Designing a minibinder against MgrA

The target is the HTH-type transcriptional regulator MgrA, from Bacillota.

Target sequence: MNDVSALFEIFPICQKFLLNTIDIPSMDLTKTQILILFALSGGRSLNMSQLSSYLASSKEQATRAVSPLVKDEYVTRFRSDENRKMVYVKLTEKGNQLILQEKALVKEYLSKRFESLSKEDQKLFHQSLSNILTILKKME

Starting binder: SEEEEEELEEEEEEEEEGGDGIDVFFRSFIRFQRNYHKMKALYEELQQNPDDPDLKKEFKELIKAAFKVFIEKFLQFLQEILNN

Predicted structure:
């Protein structure tokens, strides 16, 4: 099973790549706070357990990251009628507008970064992902 | 009782249809990240019980589910951002 350890090395590489992508200095937000906005984007509501799982962090760390977003009115807290013990969070309209701006910046940054690769490397990257997917489908 | 914690994984799978392509990609990354931690935990258990057929089966299925979905969405995202 030594080959399996290589798969667990892929995750940190992908995580670093994506975090560097969203670390564009266009907003006064931490990386964790930007990830929270992405998690809530698209009209989603999450409780604190869901957020901490998303962030791979403790509930205390997630709570600390959310509090400034609520204070700045990007996020609001609420309780649902079905589960009064659970506090959920969702984007406000102000938060929705902010994440729309961030998504546009991320798209532009990623496009420029991939376009800076040679045509050969762009094809290699795409083909490498396709080959992985093909092999994973065969493991059924 | 403690049923709230169990809703997380199923609700996210069923509610992932909203949003645009970048939302879909980041949500697939969230699922990948969550499954990665499960895979790592199962791998460590399998190191302790290498011949357990239930652990082997569970691990294989989780590797497949975690990487297959993420790679599919990554390819779709790349096509979208590189589309002129």
């Amino acid at each position: 099973m030594n080959d399996v350890s290589a798969l667990f090395e892929i995750f940190p590489i992908c995580q670093k790549f994506l975090l560097n992508t969203i670390d564009i200095p266009s907003m006064d937000l931490t990386k964790t706070q930007i990830l929270i906005l992405f998690a809530l984007s698209g009209g989603r509501s999450l409780n604190m357990s869901q957020l901490s799982s998303y962030l791979a962090s403790s509930k205390e760390q997630a709570t600390r990251a959310v509090s400034p977003l609520v204070k700045d009115e990007y996020v609001t807290r609420f309780r649902s009628d079905e589960n009064r013990k659970m506090v959920y969070v969702k984007l406000t309209e102000k938060g929705n507008q902010l994440i729309l701006q961030e998504k546009a910046l991320v798209k532009e940054y990623l496009s420029k970064r991939f376009e800076s690769l040679s045509k050969e490397d762009q094809k290699l990257f795409h083909q490498s992902l396709s080959n992985i997917l093909t092999i994973l489908k065969k493991m059924e | 009782s403690e049923e709230e914690e169990e809703e997380l994984e199923e609700e996210e799978e069923e509610e992932e249809e909203g949003g645009d392509g970048i939302d879909v990609f980041f949500r697939s990354f969230i699922r990948f990240q969550r499954n990665y931690h499960k895979m790592k935990a199962l791998y460590e258990e399998l190191q302790q019980n290498p011949d357990d057929p239930d652990l082997k089966k569970e691990f294989k299925e989780l590797i497949k589910a975690a990487f297959k979905v993420f790679i599919e969405k990554f390819l779709q995202f790349l096509q979208e951002i590189l589309n002129n």

The structures we look at, and the effect of every sequence change, come from computer prediction rather than measurement.

We begin by changing the binder's glutamate 4 to leucine and phenylalanine 70 to isoleucine. One would expect this variant to bind about as tightly as the starting design. Neither position holds a steady contact with the target, before or after, so we keep the starting sequence as our working design.

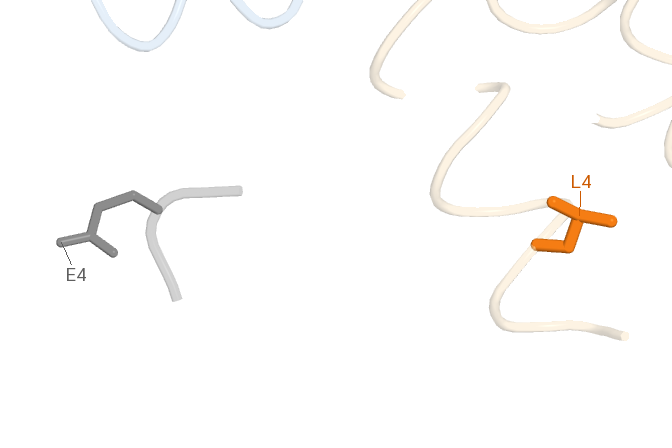
Glutamate 4 to leucine, with the old side chain gray and the new one orange; target residues, blue in these close-ups, are too distant to appear here. Here and below, any dashes link polar atoms that lie close in one sampled model; the text follows the consensus of the predictions, so the two can differ.

With isoleucine 22 to leucine and isoleucine 30 to methionine in place, the target is predicted to be engaged better. Both sit on the binder's second helix. Leu22 keeps the same target partners, Phe38, Lys103 and Val106. Met30 still lies against the target's Ala39 and Tyr54, but also reaches Leu35 and Phe38. A longer, flexible side chain may fill this hydrophobic patch more fully, though we cannot separate the mutations. Both enter the working design.

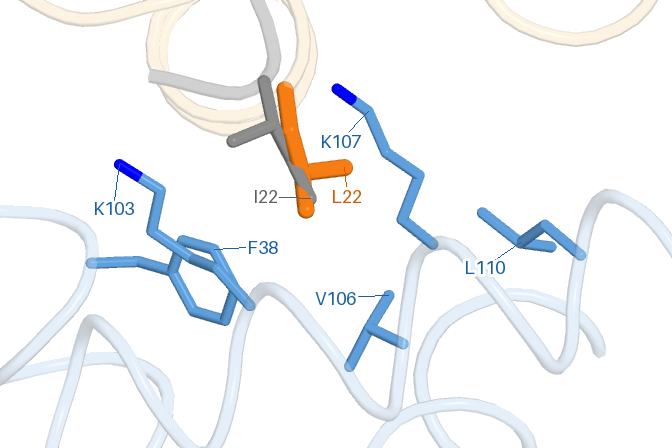
Isoleucine 22 to leucine, among the target's Phe38, Lys103, Val106, Lys107 and Leu110.

Next come phenylalanine 26 to methionine and glutamine 33 to arginine, and this variant is predicted to gain affinity. Met26 touches less of the target than the ring did, retaining Ile22 and Phe38. Arg33 stays against the target's Phe11 and trades hydrogen bonds to Gln15 and the Tyr54 backbone for one to the Leu55 backbone. Arginine's reach may suit that backbone carbonyl. We carry both forward.

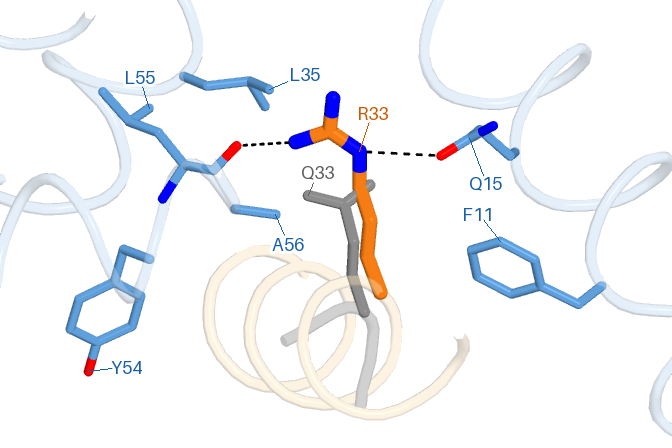
Glutamine 33 to arginine, near the target's Phe11, Gln15, Tyr54 and Leu55.

Now take methionine 30 to tyrosine and isoleucine 81 to tyrosine. What they do to modelled binding is reduce it sharply. Tyr30 hydrogen-bonds to the backbone of the target's Leu35 but loses Phe38. On the binder's third helix, Ile81 lay against the target's Leu110, Ser111 and Phe114, whereas Tyr81 meets only Lys107. One or both sites may be too tight for a rigid ring, and we keep neither mutation.

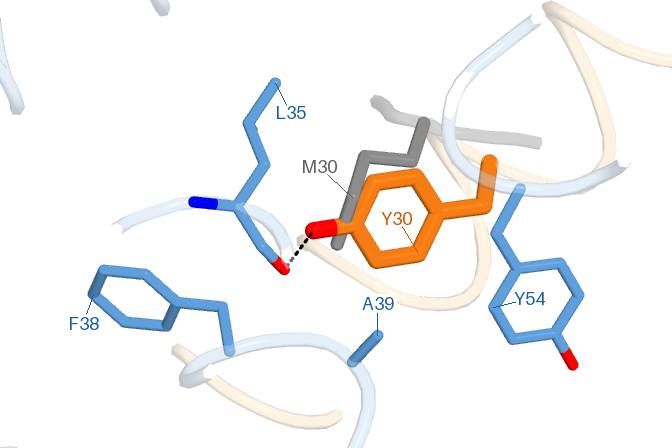
Methionine 30 to tyrosine, beside the target's Leu35, Phe38, Ala39 and Tyr54.

Swap in arginine 27 to tyrosine, arginine 33 to glutamine and lysine 64 to arginine, and we get a weaker predicted binder. Despite the like charge of the target's Arg44 nearby, Arg27 was hydrogen-bonding to the backbone at Phe38 and Ser41; tyrosine merely rests on Arg44. Gln33 returns to its earlier bonds, while Arg64 adds the target's Met139. The lost backbone bonds are a plausible cause, and the working design stands.

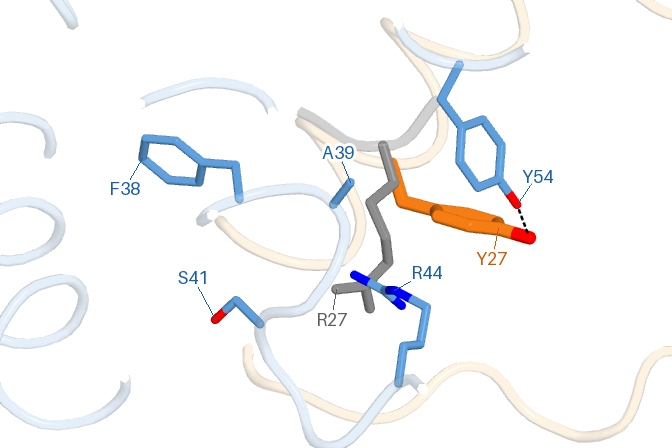
Arginine 27 to tyrosine, near the target's Phe38, Ser41 and Arg44.

The next round combines glutamate 15 to alanine, aspartate 23 to glutamate and tyrosine 43 to valine. One would expect this variant to bind more weakly, so we leave it. Position 15 only grazes the target either way. Glu23 keeps the salt bridge to the target's Lys103 but loses the hydrogen bond to Ser41. Val43 still touches the target's Phe8 but falls short of Val4, perhaps leaving that surface poorly covered.

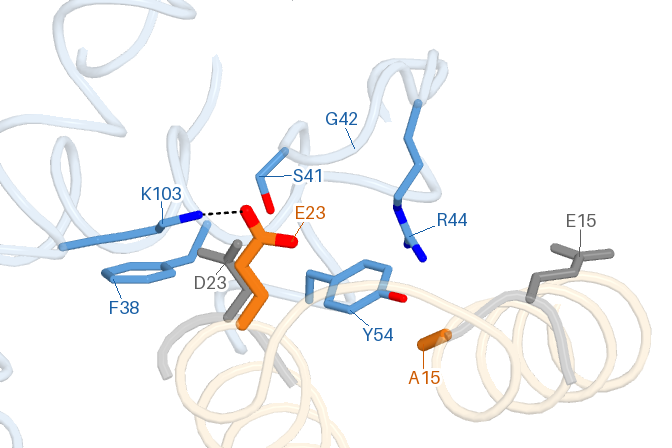
Aspartate 23 to glutamate and glutamate 15 to alanine, with the target's Ser41, Arg44, Tyr54 and Lys103.

With phenylalanine 29 to tyrosine and leucine 75 to lysine in place, the target is engaged about as well in the model. Tyr29 gains a hydrogen bond to the target's Gln15 and loses Phe11. Lys75 keeps the target's Leu129 and exchanges His126 for a hydrogen bond to Ser130. Polar gains may offset the lost packing, and the working design is unchanged.

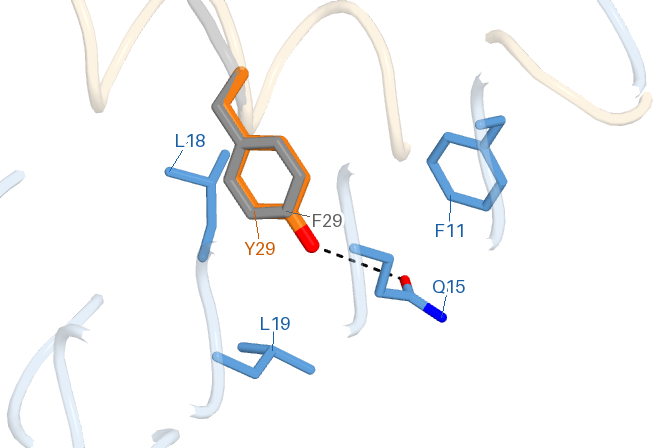
Phenylalanine 29 to tyrosine, beside the target's Phe11, Gln15, Leu18 and Leu19.

We turn to glutamate 17 to tyrosine and leucine 22 to tyrosine. This variant is predicted to lose a great deal of affinity, and we drop it. Loop position 17 makes no steady contact in either form, and Tyr22 keeps leucine's partners. Nearby, however, the binder's Arg27 loses its hold on the target's Phe38 and Ala39, and Met30 also loses Phe38. The bulky ring may be nudging the helix out of place.

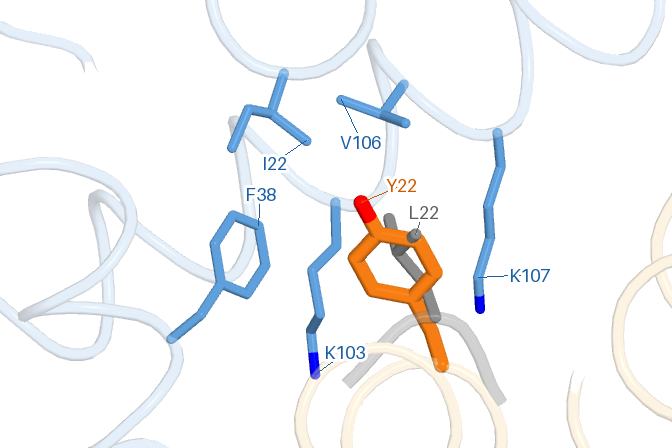
Leucine 22 to tyrosine, among the target's Phe38, Lys103, Val106 and Lys107.

Consider isoleucine 71 to phenylalanine, leucine 75 to glutamine and leucine 78 to tryptophan. What they do to predicted binding is essentially nothing. Phe71 swaps the target's Leu129 for Ile10, Gln75 hydrogen-bonds to Ser130, and Trp78 adds Leu129 to its contacts with Phe114 and Phe125. This stretch of the third helix seems to have room for larger rings, but we do not adopt them.

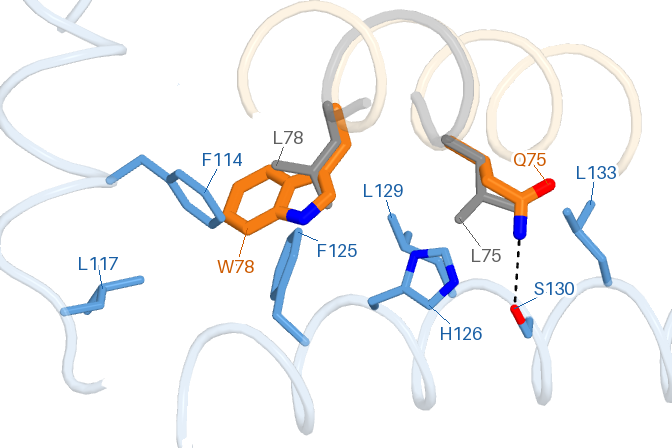
Leucine 78 to tryptophan and leucine 75 to glutamine, with the target's Phe114, Phe125, Leu129 and Ser130.

Swap in leucine 8 to alanine, aspartate 23 to glycine and glutamine 79 to glutamate, and the binder is expected to bind much like the working design, which we keep. Leu8 was hardly in contact. Gly23 gives up the bonds to the target's Ser41 and Lys103, while Glu79 gains a hydrogen bond to His126. Either these changes compensate, or Asp23 matters less than its contacts suggest.

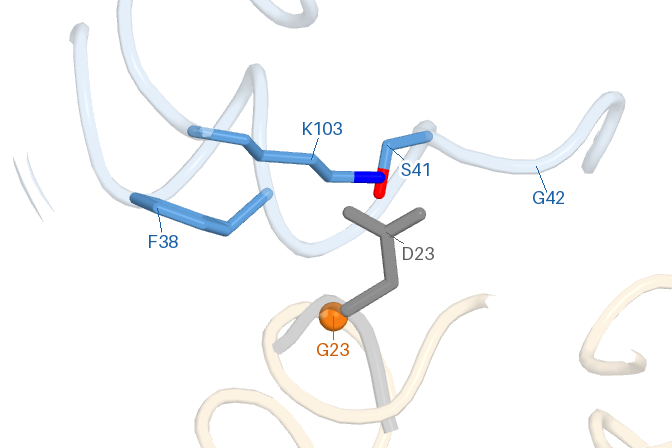
Aspartate 23 to glycine, near the target's Phe38, Ser41 and Lys103.

Now we try phenylalanine 74 to tyrosine and leucine 78 to isoleucine. One would expect this variant to bind more weakly, and we set it aside. Position 74 still meets the target's Phe125 and Leu129, and position 78 still meets Phe114 and Phe125, so their contacts do not explain the result. Burying an unpaired hydroxyl at 74 is one possible cost.

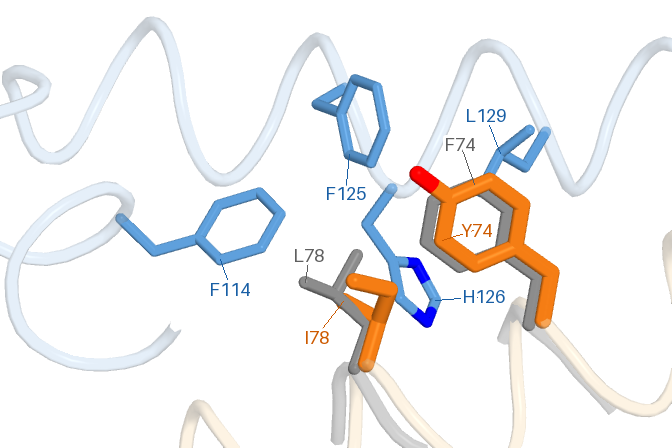
Leucine 78 to isoleucine and phenylalanine 74 to tyrosine, against the target's Phe114, Phe125 and Leu129.

With arginine 33 to glutamine and tyrosine 36 to histidine in place, the target is predicted to be engaged less well. Gln33 bonds to the target's Gln15 instead of the Leu55 backbone. The shorter His36 still touches the target's Phe8 and Phe11 but loses tyrosine's hydrogen bond to the Phe8 backbone. Both positions may need their reach, so we keep the arginine and tyrosine.

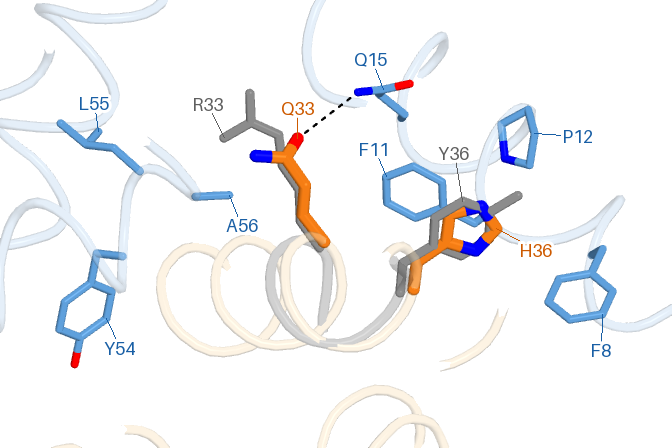
Arginine 33 to glutamine and tyrosine 36 to histidine, with the target's Phe8, Phe11, Gln15 and Leu55.

Next are arginine 34 to phenylalanine, tyrosine 36 to glutamine and isoleucine 71 to methionine. This variant is predicted to lose affinity. Phe34 cannot make arginine's hydrogen bond to the target's Ser53, and Gln36 lets go of Phe8. Met71 leaves the target's Leu129, Ile132 and Leu133 and only brushes Leu136. Any of these losses could be responsible, and we keep none of the mutations.

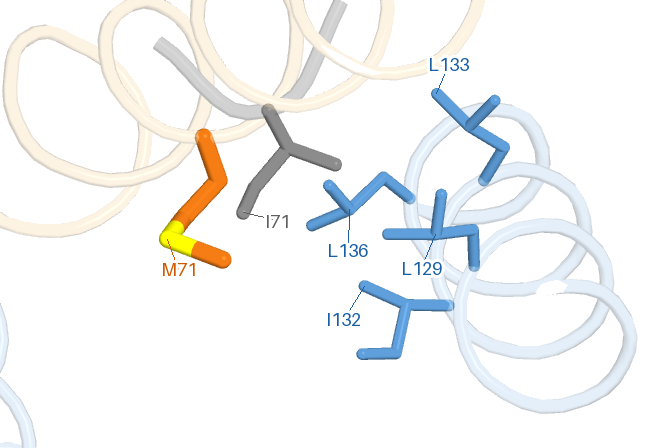
Isoleucine 71 to methionine, near the target's Leu129, Ile132, Leu133 and Leu136.

Then we have tyrosine 43 to leucine and phenylalanine 67 to leucine. What this pair does to modelled binding is next to nothing, so the working design stays. Leu43 holds the target's Val4 and Phe8, covering more than valine did, and adds Ser5. Leu67 keeps the target's Leu7 and Leu136 but loses Ile132. Apparently neither position requires an aromatic ring.

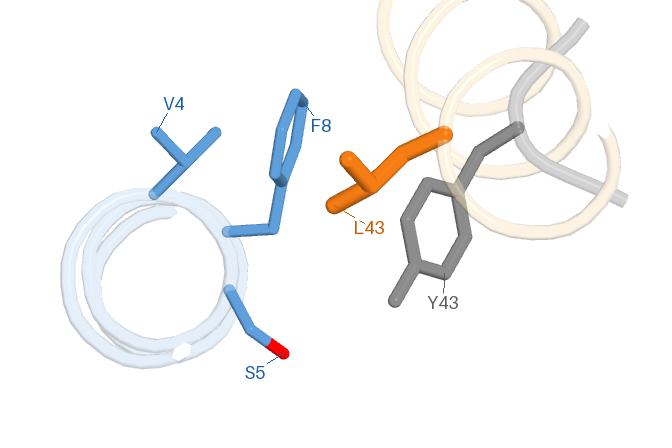
Tyrosine 43 to leucine, beside the target's Val4, Ser5 and Phe8.

Swap in leucine 22 to valine and isoleucine 81 to arginine, and the binder ends up weaker in the prediction. The smaller Val22 no longer reaches the target's Phe38. Arg81 abandons the target's Leu110 and Phe114 and just skims Ser111, as we might expect of a charge offered to a hydrophobic surface. We discard both.

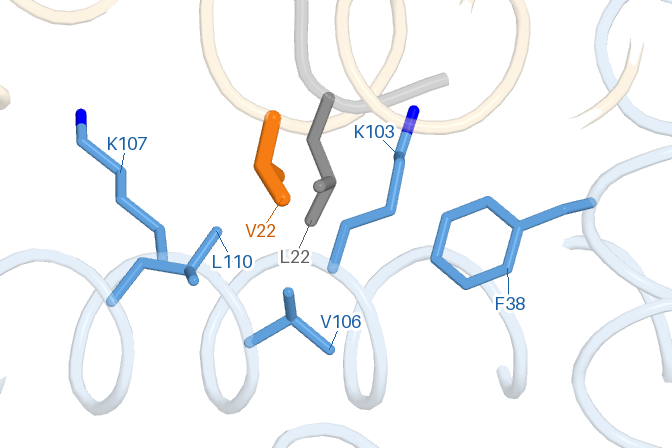
Leucine 22 to valine, among the target's Phe38, Lys103, Val106 and Lys107.

Now come phenylalanine 25 to proline and glutamate 72 to histidine. One would expect this variant to bind far more weakly. His72 touches the target's Leu133 just as glutamate did, but Pro25 loses the contact with Leu18. Proline also lacks the backbone hydrogen a helix uses, so it may distort the second helix, where the binder's Leu22, Asp23 and Arg27 all shed contacts. The working design stands.

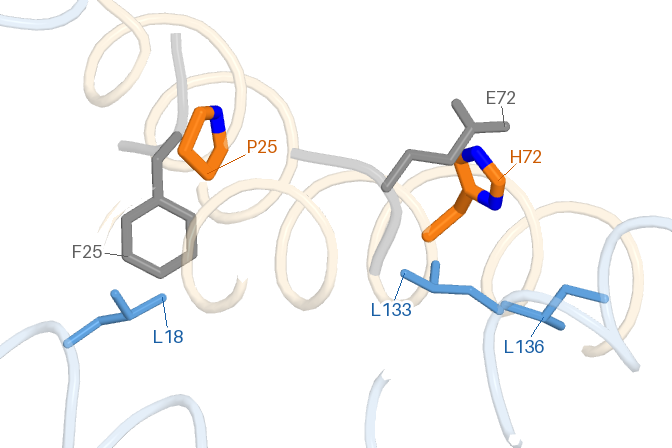
Glutamate 72 to histidine and phenylalanine 25 to proline, with the target's Leu18, Leu133 and Leu136.

With aspartate 20 to glutamate, phenylalanine 25 to leucine and leucine 82 to glutamate in place, predicted engagement of the target is poorer. In the binder's loop, Asp20 formed salt bridges with the target's Lys103 and Lys107; Glu20 has the same charge but no steady contact. Leu25 misses the target's Leu18, and Glu82 sets a charge against Phe114. Each could contribute, and none goes forward.

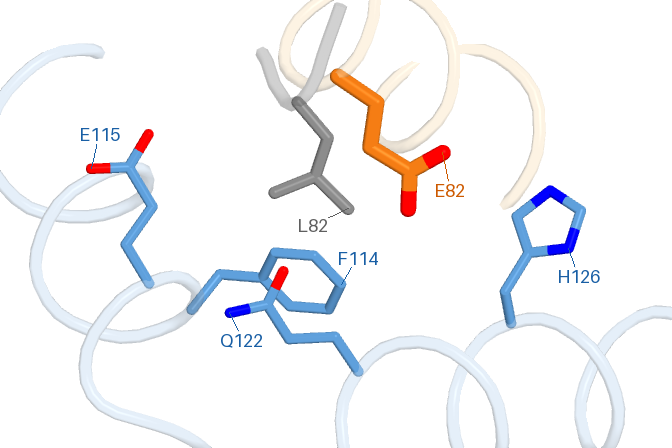
Leucine 82 to glutamate, near the target's Phe114, Glu115, Gln122 and His126.

We move to valine 24 to histidine, phenylalanine 32 to leucine and leucine 78 to tyrosine. This variant is predicted to gain affinity. Position 24 stays out of steady contact, and Leu32 keeps the target's Phe11 while losing Leu7. Tyr78 retains the target's Phe114 and Phe125, adds His126, and hydrogen-bonds to the Gln122 backbone, a bond that leucine, isoleucine and tryptophan did not make. That is a plausible source of the gain, though it is not tested alone. All three join the working design.

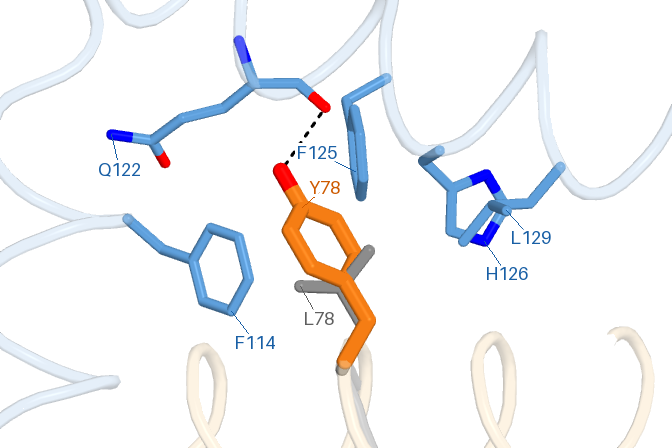
Leucine 78 to tyrosine, among the target's Phe114, Gln122, Phe125 and His126.

Take aspartate 20 to glutamate, arginine 27 to valine and arginine 33 to valine. What they do to computed binding is reduce it. Glu20 again loses the salt bridges. Val27 scarcely reaches the target, Val33 touches only its Phe11, and neither can make the arginines' hydrogen bonds to the target backbone. Losing these polar anchors probably accounts for the drop, and we keep the working design.

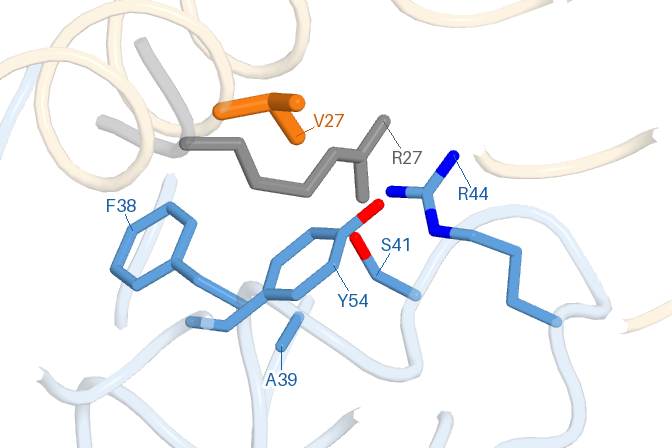
Arginine 27 to valine, near the target's Phe38, Ala39, Ser41, Arg44 and Tyr54.

The best design overall therefore carries His24, Leu32 and Tyr78 on top of Leu22, Met26, Met30 and Arg33. It is predicted to bind far better than the starting design, with a confidently modelled interface.

Final binder: SEEEEEELEEEEEEEEEGGDGLDHFMRSFMRLRRNYHKMKALYEELQQNPDDPDLKKEFKELIKAAFKVFIEKFLQFYQEILNN

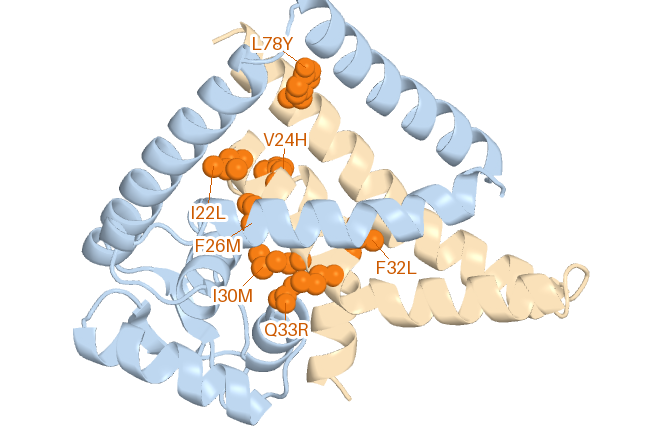
The whole final complex, with the target pale blue, the binder pale orange and the side chains that differ from the start as orange spheres.

So what does MgrA want from a binder? Because the mutations come in groups, our reading of any single position is an inference. The predictions favor two helices with well-fitted hydrophobic side chains. On the binder's second helix, that means leucine at 22 and methionine at 30 around the target's Phe38, phenylalanine at 25 against Leu18, and tyrosine at 36 and tyrosine or leucine at 43 over Phe8. On the third, it means isoleucine or phenylalanine at 71, phenylalanine at 74, tyrosine at 78 and isoleucine at 81, covering the target's surface from Leu110 to Leu133.

The predictions also favor polar groups of the right length: the binder's Asp20 reaching the target's Lys103 and Lys107, and Arg27, Arg33, Tyr36 and Tyr78 bonding to the target backbone. Binder position 75 appears to tolerate polar residues. The predictions argue against tyrosine at 22, 30 or 81, a charge at 81 or 82, proline within the second helix, and replacing the arginines at 27 and 33 with side chains that cannot make the same bonds.